# Candidate Mutations in a Minibinder against a STAS Domain-Containing Protein

The target is a STAS domain-containing protein from Streptomyces, and the binder is a small helical minibinder.

Target sequence: MSSGRGGGLVCVEDTEPIVLRVGGLVEPADAPRLCAELTALLDGAAPGAPAVVDADALVRPGLAAVEALARLRLTAHRLGHPLTVRNAPPDLRALLALLGLADRLLSPPGAPGGRTAGTSASRPGTT

Starting binder sequence: NLSEEEKKEKKREIYRLIYYLFHIKSEEEGESPKELRNALKKIKENINFSEFDEEFEEFIDEMIEKIKSKEELEELMKEVEKALKQ

Here is the predicted structure of the unmutated complex.
């Protein structure tokens, strides 16, 4: 990004973020699995590629969801990848703000509407 | 109504949240003891202590009280890390 030579040595591509979709009711046991899934996705990604957790489908997020998100961010950070959360439901945003994590984890207001349509199709009976 | 094992696991969940909260805040900006103490107070407000023994609430209060300086913060985080590794 900061190589300022004019030329095609650096492809200025908007590297598509690595997206992990998290939905449903997150329980304490889910955090290790989610981190393993994120790690597997990042293992195949370019170094430093941004990661995004799509939280659109979370249901009644509580402290377990906050822990999972915090753990995911730290996991990505230690692997050298920035991570943010997008499409957080109002309850999650309120809880993150209460804990002082909103500015660190959430996308700014007006974040690009890049939600993946697939998560809304996930129903208990389809898996 | 929680069993002793359920209480223990929920306590570990809270310890993990504190661990990750501290590391997020410190790795990105360097966190003051005051801000972490305020975050711990907010975590405490979200804990339903009626499901735990009184010793757990006393422990959380002790942690909040211990965070008065950078040295006590560092000691607290070492204790949290030790508890999580076991």
């Amino acid at each position: 990004m900061s190589s300022g030579r004019g030329g095609g040595l650096v492809c200025v591509e908007d590297t598509e973020p690595i997206v992990l979709r998290v939905g449903g009711l997150v329980e304490p046991a889910d955090a290790p699995r989610l981190c393993a899934e994120l790690t597997a996705l990042l293992d195949g990604a370019a170094p430093g590629a941004p990661a995004v957790v799509d939280a659109d489908a979370l249901v009644r997020p509580g402290l377990a969801a906050v822990e999972a998100l915090a753990r995911l961010r730290l996991t990505a950070h230690r692997l050298g990848h920035p991570l943010t959360v997008r499409n957080a439901p109002p309850d999650l945003r309120a809880l993150l703000a209460l804990l002082g994590l909103a500015d660190r984890l959430l996308s700014p207001p007006g974040a690009p509407g890049g939600r993946t349509a697939g998560t809304s199709a996930s129903r208990p009976g389809t898996t | 109504n929680l069993s002793e094992e359920e209480k223990k696991e929920k306590k570990r969940e809270i310890y993990r949240l504190i661990y990750y909260l501290f590391h997020i805040k410190s790795e990105e900006e360097g966190e003051s003891p005051k801000e972490l103490r305020n975050a711990l107070k907010k975590i405490k407000e979200n804990i339903n202590f009626s499901e735990f023994d009184e010793e757990f609430e006393e422990f959380i209060d002790e942690m909040i009280e211990k965070i008065k300086s950078k040295e006590e913060l560092e000691e607290l985080m070492k204790e949290v890390e030790k508890a999580l590794k076991q």

All structures here are computed, and every statement about binding is a prediction derived from a modelled interface, not a measurement.

## 1. E28D

The likely effect of E28D is that binding gets stronger, by a plain margin in the prediction. Position 28 lies in the binder's loop after helix 1. The original glutamate packs on the target's R73 and forms a salt bridge with it; the shorter aspartate pairs with R104 instead. Binder E27 now forms salt bridges with both target arginines, and binder A39 gains a contact with L99. The gain plausibly reflects better use of acidic side chains against a basic patch. E28D is carried forward.

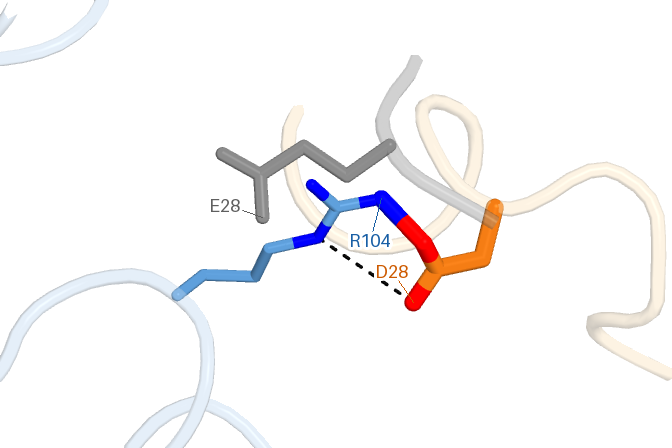
Close-up of E28D, with the old binder laid onto the new pose: old side chain gray, new one orange, and the target's R104 blue. Dashes in these pictures mark polar contacts in a single prediction; a bond that most other predictions lack is treated as absent in the text.

## 2. Y20Q

The complex between the target and the Y20Q variant is predicted to bind far less tightly than the running best. Y20, in the middle of helix 1, packs on the target's E67, R71 and L74 and hydrogen-bonds to R71. With glutamine, the model no longer settles on a trustworthy bound arrangement, so no new contacts can be read. Glutamine is polar but has no aromatic ring, which probably leaves it a poor substitute on this mixed surface. The mutation is dropped.

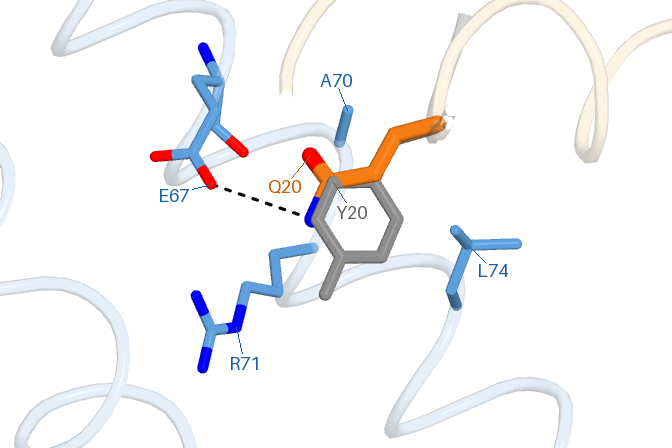
Close-up of Y20Q, with the target's E67, A70, R71 and L74.

## 3. L17W

The L17W variant's affinity for the target is predicted to decrease sharply. L17, one helical turn before Y20, packs on the target's L63, V66 and E67. Tryptophan is also hydrophobic, but the model gives no reliable pose for it. Its much larger side chain may simply not fit where leucine does. The running best keeps L17.

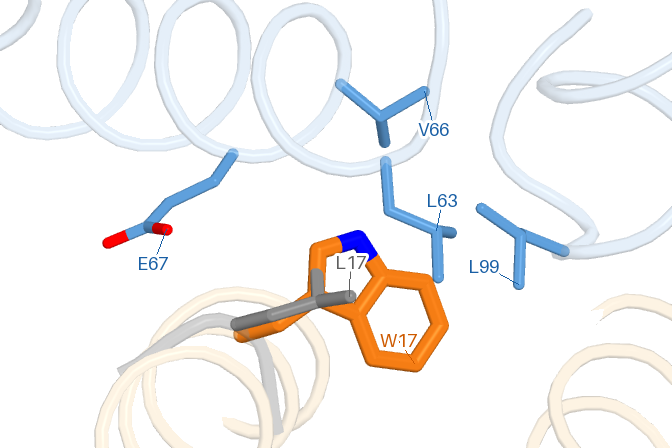
Close-up of L17W, with the target's L63, V66, E67 and L99.

## 4. H23K and A39I

Under H23K and A39I together, binding to the target is predicted to be better. In helix 1, H23 has no steady contact with the target, whereas K23 packs on L74. In helix 2, both A39 and I39 pack on L99, and isoleucine offers the larger hydrophobic surface, a plausible source of some of the gain. Nearby, binder E27 exchanges its salt bridge with R104 for packing on L74, and D28 adds a salt bridge with R73. The two mutations are not separated here, and both are carried forward.

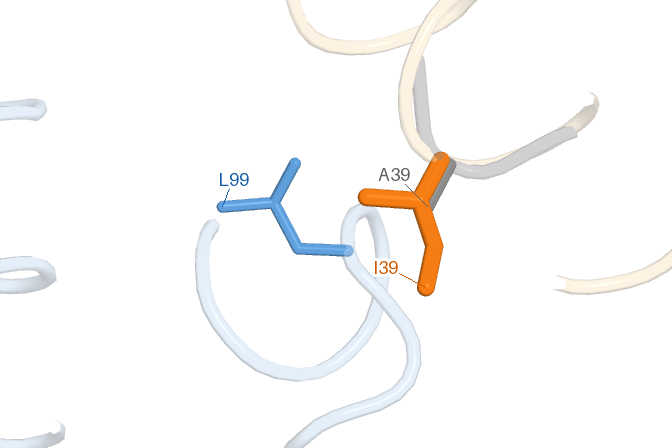
Close-up of A39I, with the old binder laid onto the new pose and the target's L99 drawn.

## 5. R16F and E27P

The likely effect of R16F with E27P is that binding gets much weaker. Both positions are in helix 1. R16 packs on the target's E67 and forms a salt bridge with it, despite lying near the like-charged R71. E27 forms a salt bridge with R73, packs on L74 and H77, and hydrogen-bonds to H77. Neither replacement yields a dependable pose. Both discard a charge that is matched on the target, which may explain the loss, but the pair cannot show which mutation matters more. Neither is kept.

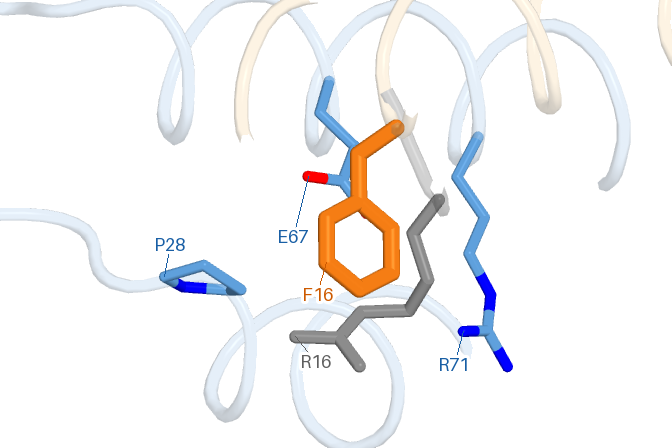
Close-up of R16F, with the target's P28, E67 and R71.

## 6. I24V and K42N

The complex between the target and the I24V, K42N variant is predicted to bind more tightly than the running best. In helix 1, V24 keeps the contacts of I24 with A70, R73, L74 and L101 but loses the one with R104. In helix 2, both K42 and N42 pack on the target's L98. Binder L17 also gains a contact with L99. These modest changes do not clearly account for the improvement, nor do they assign it to either mutation. Both are carried forward.

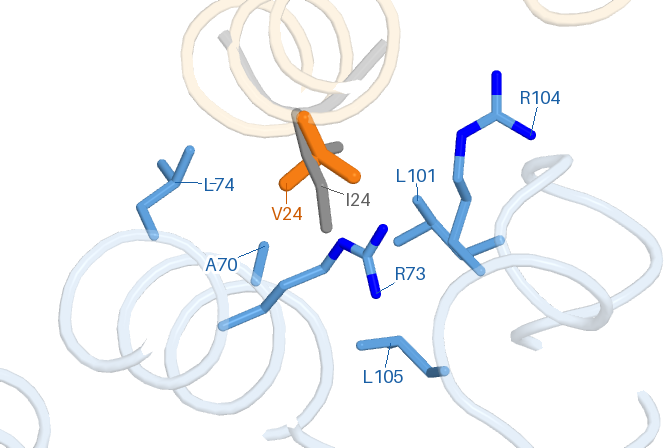
Close-up of I24V, with the target's A70, R73, L74, L101, R104 and L105.

## 7. L17A and K23Q

The affinity of the L17A, K23Q variant for the target is predicted to be maintained, at about the level of the running best. A17 retains packing on the target's L63 but loses V66 and L99, as expected of a smaller side chain. Q23 still packs on L74, as K23 does. Binder E13 gains packing on L63, and its side chain hydrogen-bonds to the backbone of A64, which may offset the lost leucine contacts. With no improvement, the running best is unchanged.

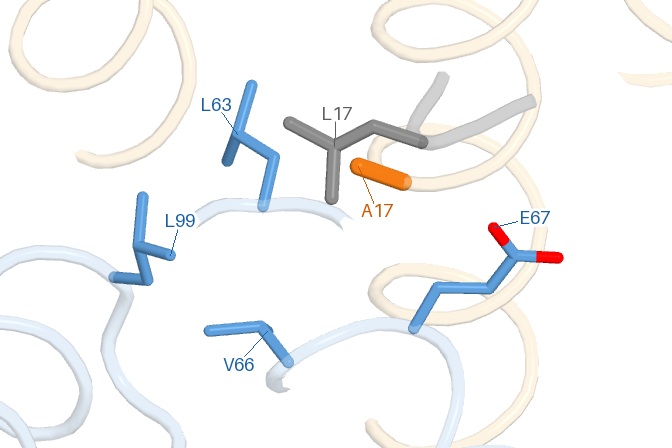
Close-up of L17A, with the target's L63, V66, E67 and L99.

## 8. K25F and E31D

Under K25F and E31D, binding to the target is predicted to be far better. K25, near the end of helix 1, hydrogen-bonds to the backbone of G100 but sits close to the like-charged R104; F25 packs on R104 instead. Removing that repulsion is a plausible contribution to the gain. In the loop, E31 has a salt bridge with R104 that D31 does not retain. Elsewhere, binder Y20 hydrogen-bonds to R71 and the backbone of E27 to H77, while L17 and L21 lose contacts with L99. The pair is carried forward, without a test of either mutation alone.

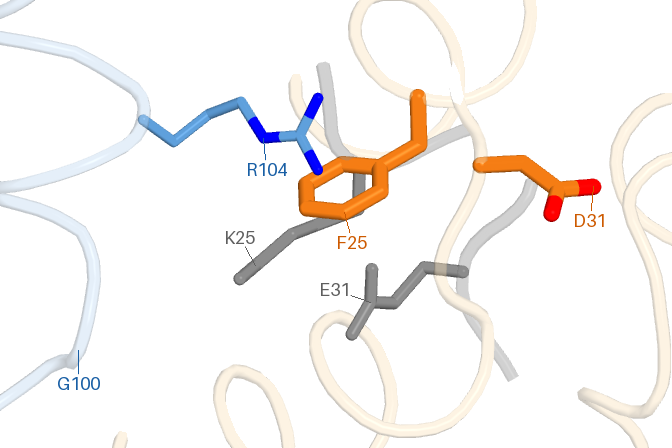
Close-up of K25F and E31D, with the target's G100 and R104.

## 9. N48K

The likely effect of N48K is that binding gets stronger. Position 48 is in helix 3, and neither asparagine nor lysine makes a steady contact with the target there. The only change at the interface is that the neighboring binder residue, I47, now packs on L63. That contact may help, but the model offers no direct role for the lysine, and the reason for the gain remains open. N48K is carried forward.

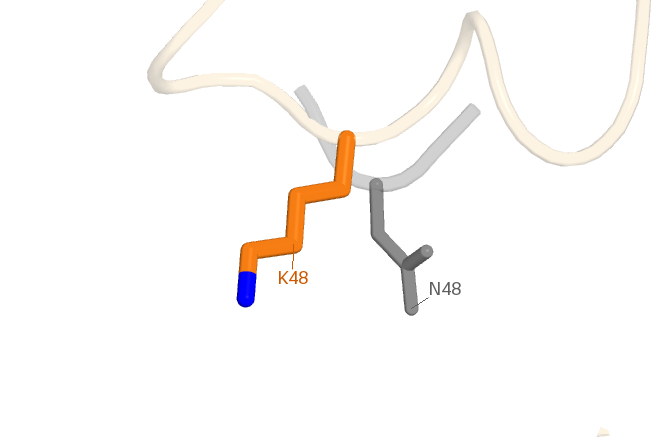
Close-up of N48K, where no target residue is close enough to be drawn.

## 10. E13K and I39K

The complex between the target and the E13K, I39K variant is predicted to bind far less tightly than the running best. E13, early in helix 1, packs on the target's P28, and I39, in helix 2, packs on L101. Neither lysine holds a steady contact, and the whole pose shifts. Binder S32 and E35 both lose their interactions with R104, although F25 gains packing on G100 and L101. A charged side chain is probably a poor replacement for isoleucine beside leucines, but the two mutations are not separated. Both are dropped.

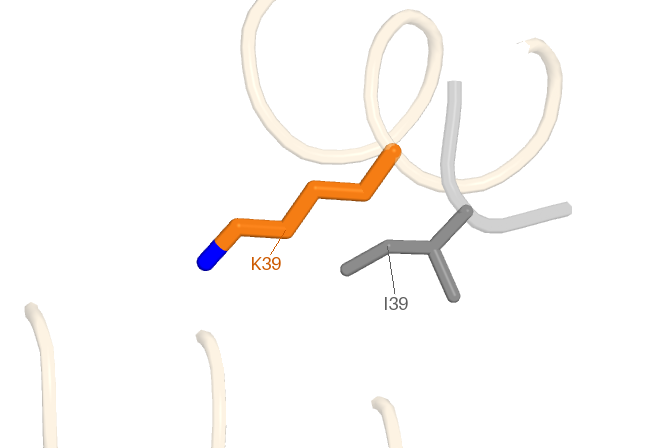
Close-up of I39K, with the old binder laid onto the new pose and no target residue close enough to be drawn.

## 11. N42M

The N42M variant's affinity for the target is predicted to decrease. In the running best, N42 packs on the target's L99, and its side chain hydrogen-bonds to the backbone of that residue. M42 packs on L98 instead and, lacking a comparable polar group, gives up the hydrogen bond. Binder L17, I39 and I43 all gain contacts with L99, but V24 loses R73 and R104. The added hydrophobic contact apparently does not compensate for the lost interactions. N42 stays.

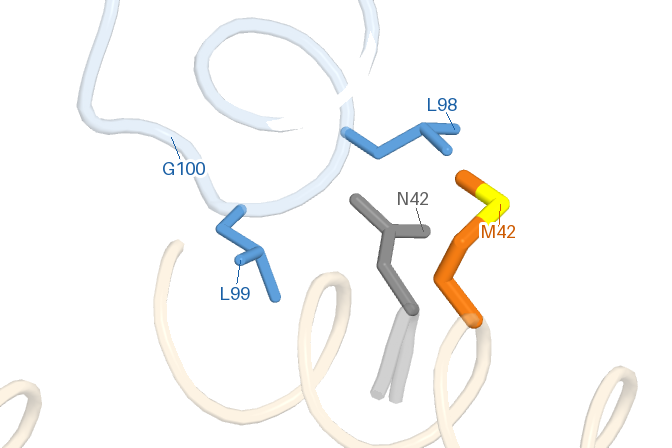
Close-up of N42M, with the target's L98, L99 and G100.

## 12. N42D

Under N42D, binding to the target is predicted to be far worse. Aspartate is close to asparagine in size but negatively charged. D42 loses both the packing on L99 and the hydrogen bond to its backbone, keeping only a marginal contact with L98. Binder V24 again loses R73 and R104. Placing a negative charge beside leucines is a likely part of the problem. The running best is unchanged.

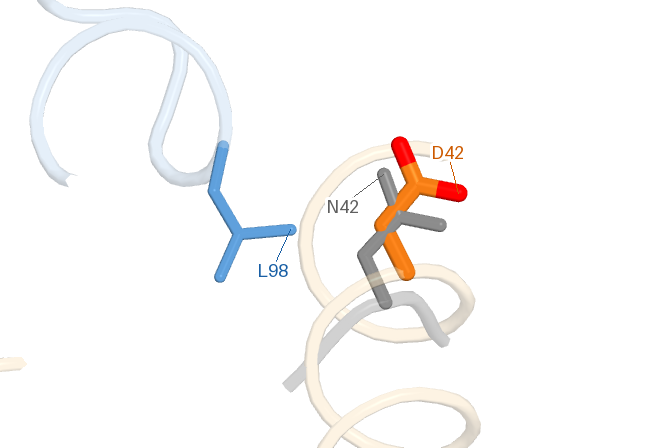
Close-up of N42D, with the old binder laid onto the new pose and the target's L98 drawn.

## 13. L17V and E29P

The likely effect of L17V with E29P is that binding gets much weaker. In helix 1, V17 packs on the target's L63 and E67, where L17 packs on V66 and E67. In the loop, E29 has no steady contact and P29 only grazes R104. Binder Y20 loses E67, V24 loses R104, and S32 loses its hydrogen bond to R104. Proline's rigidity may disturb the loop, but this pair does not isolate its effect. Neither mutation is kept.

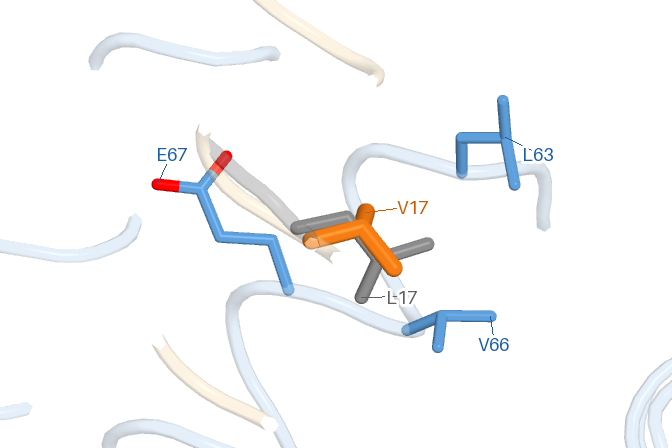
Close-up of L17V, with the old binder laid onto the new pose and the target's L63, V66 and E67 drawn.

## 14. E29P and S32N

The complex between the target and the E29P, S32N variant is predicted to bind far less tightly than the running best. Both positions are in the loop between helices 1 and 2. P29 again makes only marginal contact with R104, while N32 loses the hydrogen bond that S32 makes to the same arginine. That lost bond is a plausible contributor, though the share of each mutation is unknown. Both are dropped.

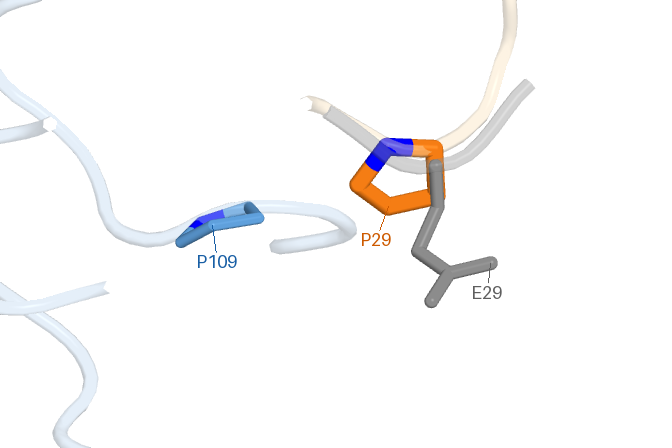
Close-up of E29P, with the target's P109.

## 15. I39A

The I39A variant's affinity for the target is predicted to decrease. I39 packs on the target's L101, whereas A39 reaches L99. Binder E27 gains a salt bridge with R73, and V24 gains packing on L101, but L17 exchanges V66 and E67 for L63. Alanine's smaller hydrophobic surface is the simplest explanation for the loss. The running best retains I39.

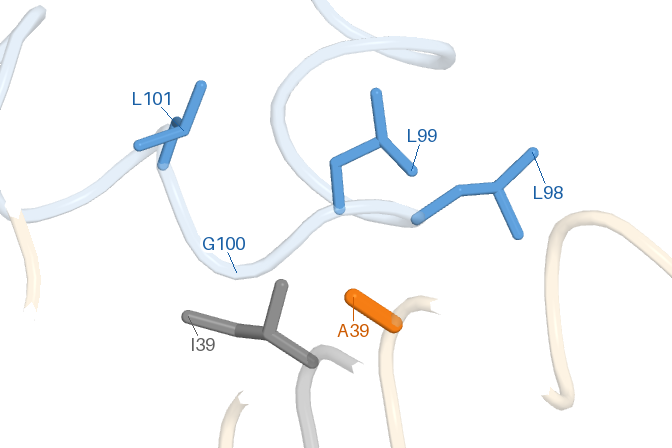
Close-up of I39A, with the target's L98, L99, G100 and L101.

## 16. E9K

Under E9K, binding to the target is predicted to be essentially unaffected. Position 9 is near the start of helix 1, and neither glutamate nor lysine has a steady contact with the target. Even a reversal of charge is therefore likely to matter little here. The mutation is not carried forward.

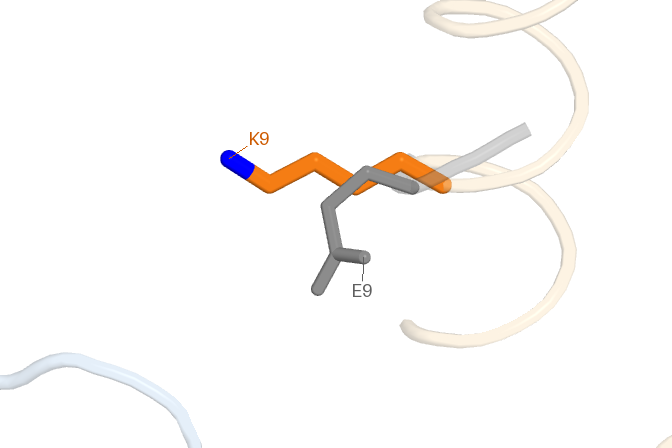
Close-up of E9K, where no target residue is close enough to be drawn.

## 17. E9K and L17V

The likely effect of E9K with L17V is that binding gets weaker. K9 makes only a slight contact with the target's E27. V17 packs on L63 and L99 rather than V66 and E67, and binder V24 loses A70, R73 and R104. Since E9K alone is predicted to be nearly neutral, the loss probably comes mainly from L17V, whose side chain is smaller than leucine's. Neither mutation is kept.

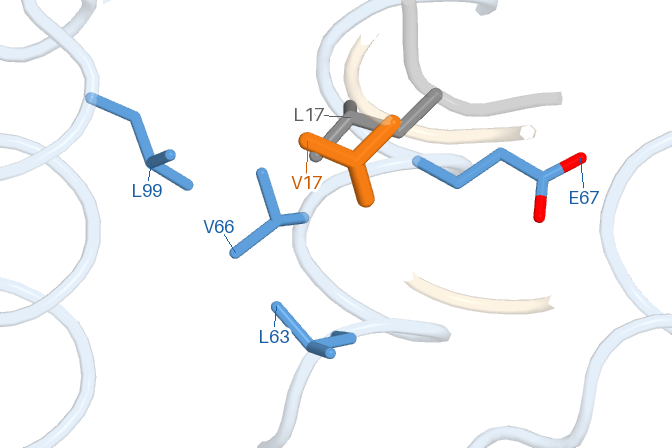
Close-up of L17V, with the target's L63, V66, E67 and L99.

## 18. K10L and I39A

The complex between the target and the K10L, I39A variant is predicted to bind less tightly than the running best. K10, in helix 1, makes only a marginal contact with the target's L63, and L10 makes none that lasts. A39 again packs on L99 instead of L101. Binder S32 also loses its hydrogen bond to R104. I39A alone is already predicted to weaken binding, so K10L at least does not rescue it. Both are dropped.

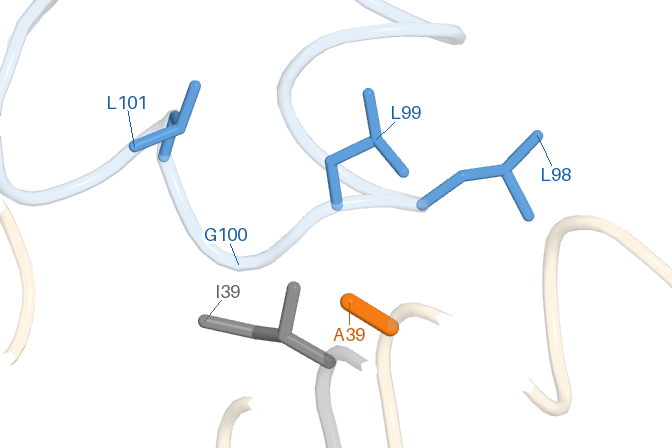
Close-up of I39A in the K10L, I39A variant, with the target's L98, L99, G100 and L101.

## 19. R16P and L21M

The affinity of the R16P, L21M variant for the target is predicted to decrease sharply. Both positions are in helix 1. R16 packs on the target's E67 and forms a salt bridge with it; P16 barely reaches it. L21 packs on L101, while M21 turns to L99, and the pose shifts. Proline removes the positive charge and tends to disrupt helices, a likely cause of trouble, although L21M is not tested separately. The running best stands.

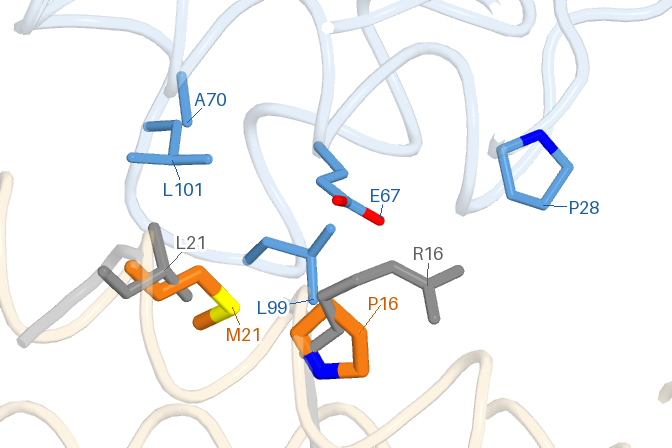
Close-up of R16P and L21M, with the target's P28, E67, A70, L99 and L101.

## The final design

The overall best is the N48K variant of candidate 9, which also carries E28D, H23K, A39I, I24V, K42N, K25F and E31D. It is predicted to bind far more tightly than the starting design.

Final binder sequence: NLSEEEKKEKKREIYRLIYYLFKVFSEDEGDSPKELRNILKNIKENIKFSEFDEEFEEFIDEMIEKIKSKEELEELMKEVEKALKQ

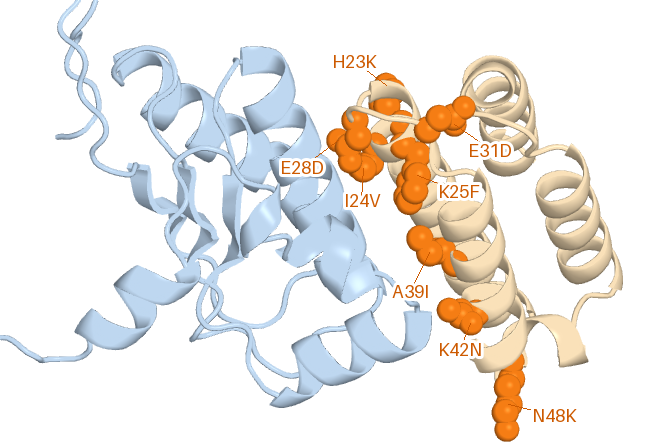
The whole final complex, with the target pale blue, the binder pale orange, and the side chains that differ from the start shown as orange spheres.

## What this target wants from a binder

The predictions favor a first helix that combines hydrophobic, aromatic and charged side chains. Y20 suits the surface around E67 and R71, and glutamine is a poor replacement. Position 17 favors leucine: tryptophan and valine are predicted to be worse, while alanine was tolerated only in an earlier background, alongside K23Q. R16 pairs with E67, and both variants that lose it are much worse, though each carries a second mutation. Valine at 24 and phenylalanine at 25 accompany gains, but neither is tested alone.

Around R73, R78 and R104, the predictions favor acidic residues such as E27, D28 and E35, with S32 adding a hydrogen bond. Proline at 29 is best avoided, with the caution that it appears only in pairs. Against the target's L98 to L101 stretch, helix 2 favors isoleucine at 39 over alanine and probably over lysine. Position 42 favors asparagine, a neutral polar residue that can both pack on L99 and bond to its backbone; methionine is predicted to be worse there, and aspartate worse still. Finally, the unexplained gain from N48K is a reminder that visible contacts do not account for every prediction.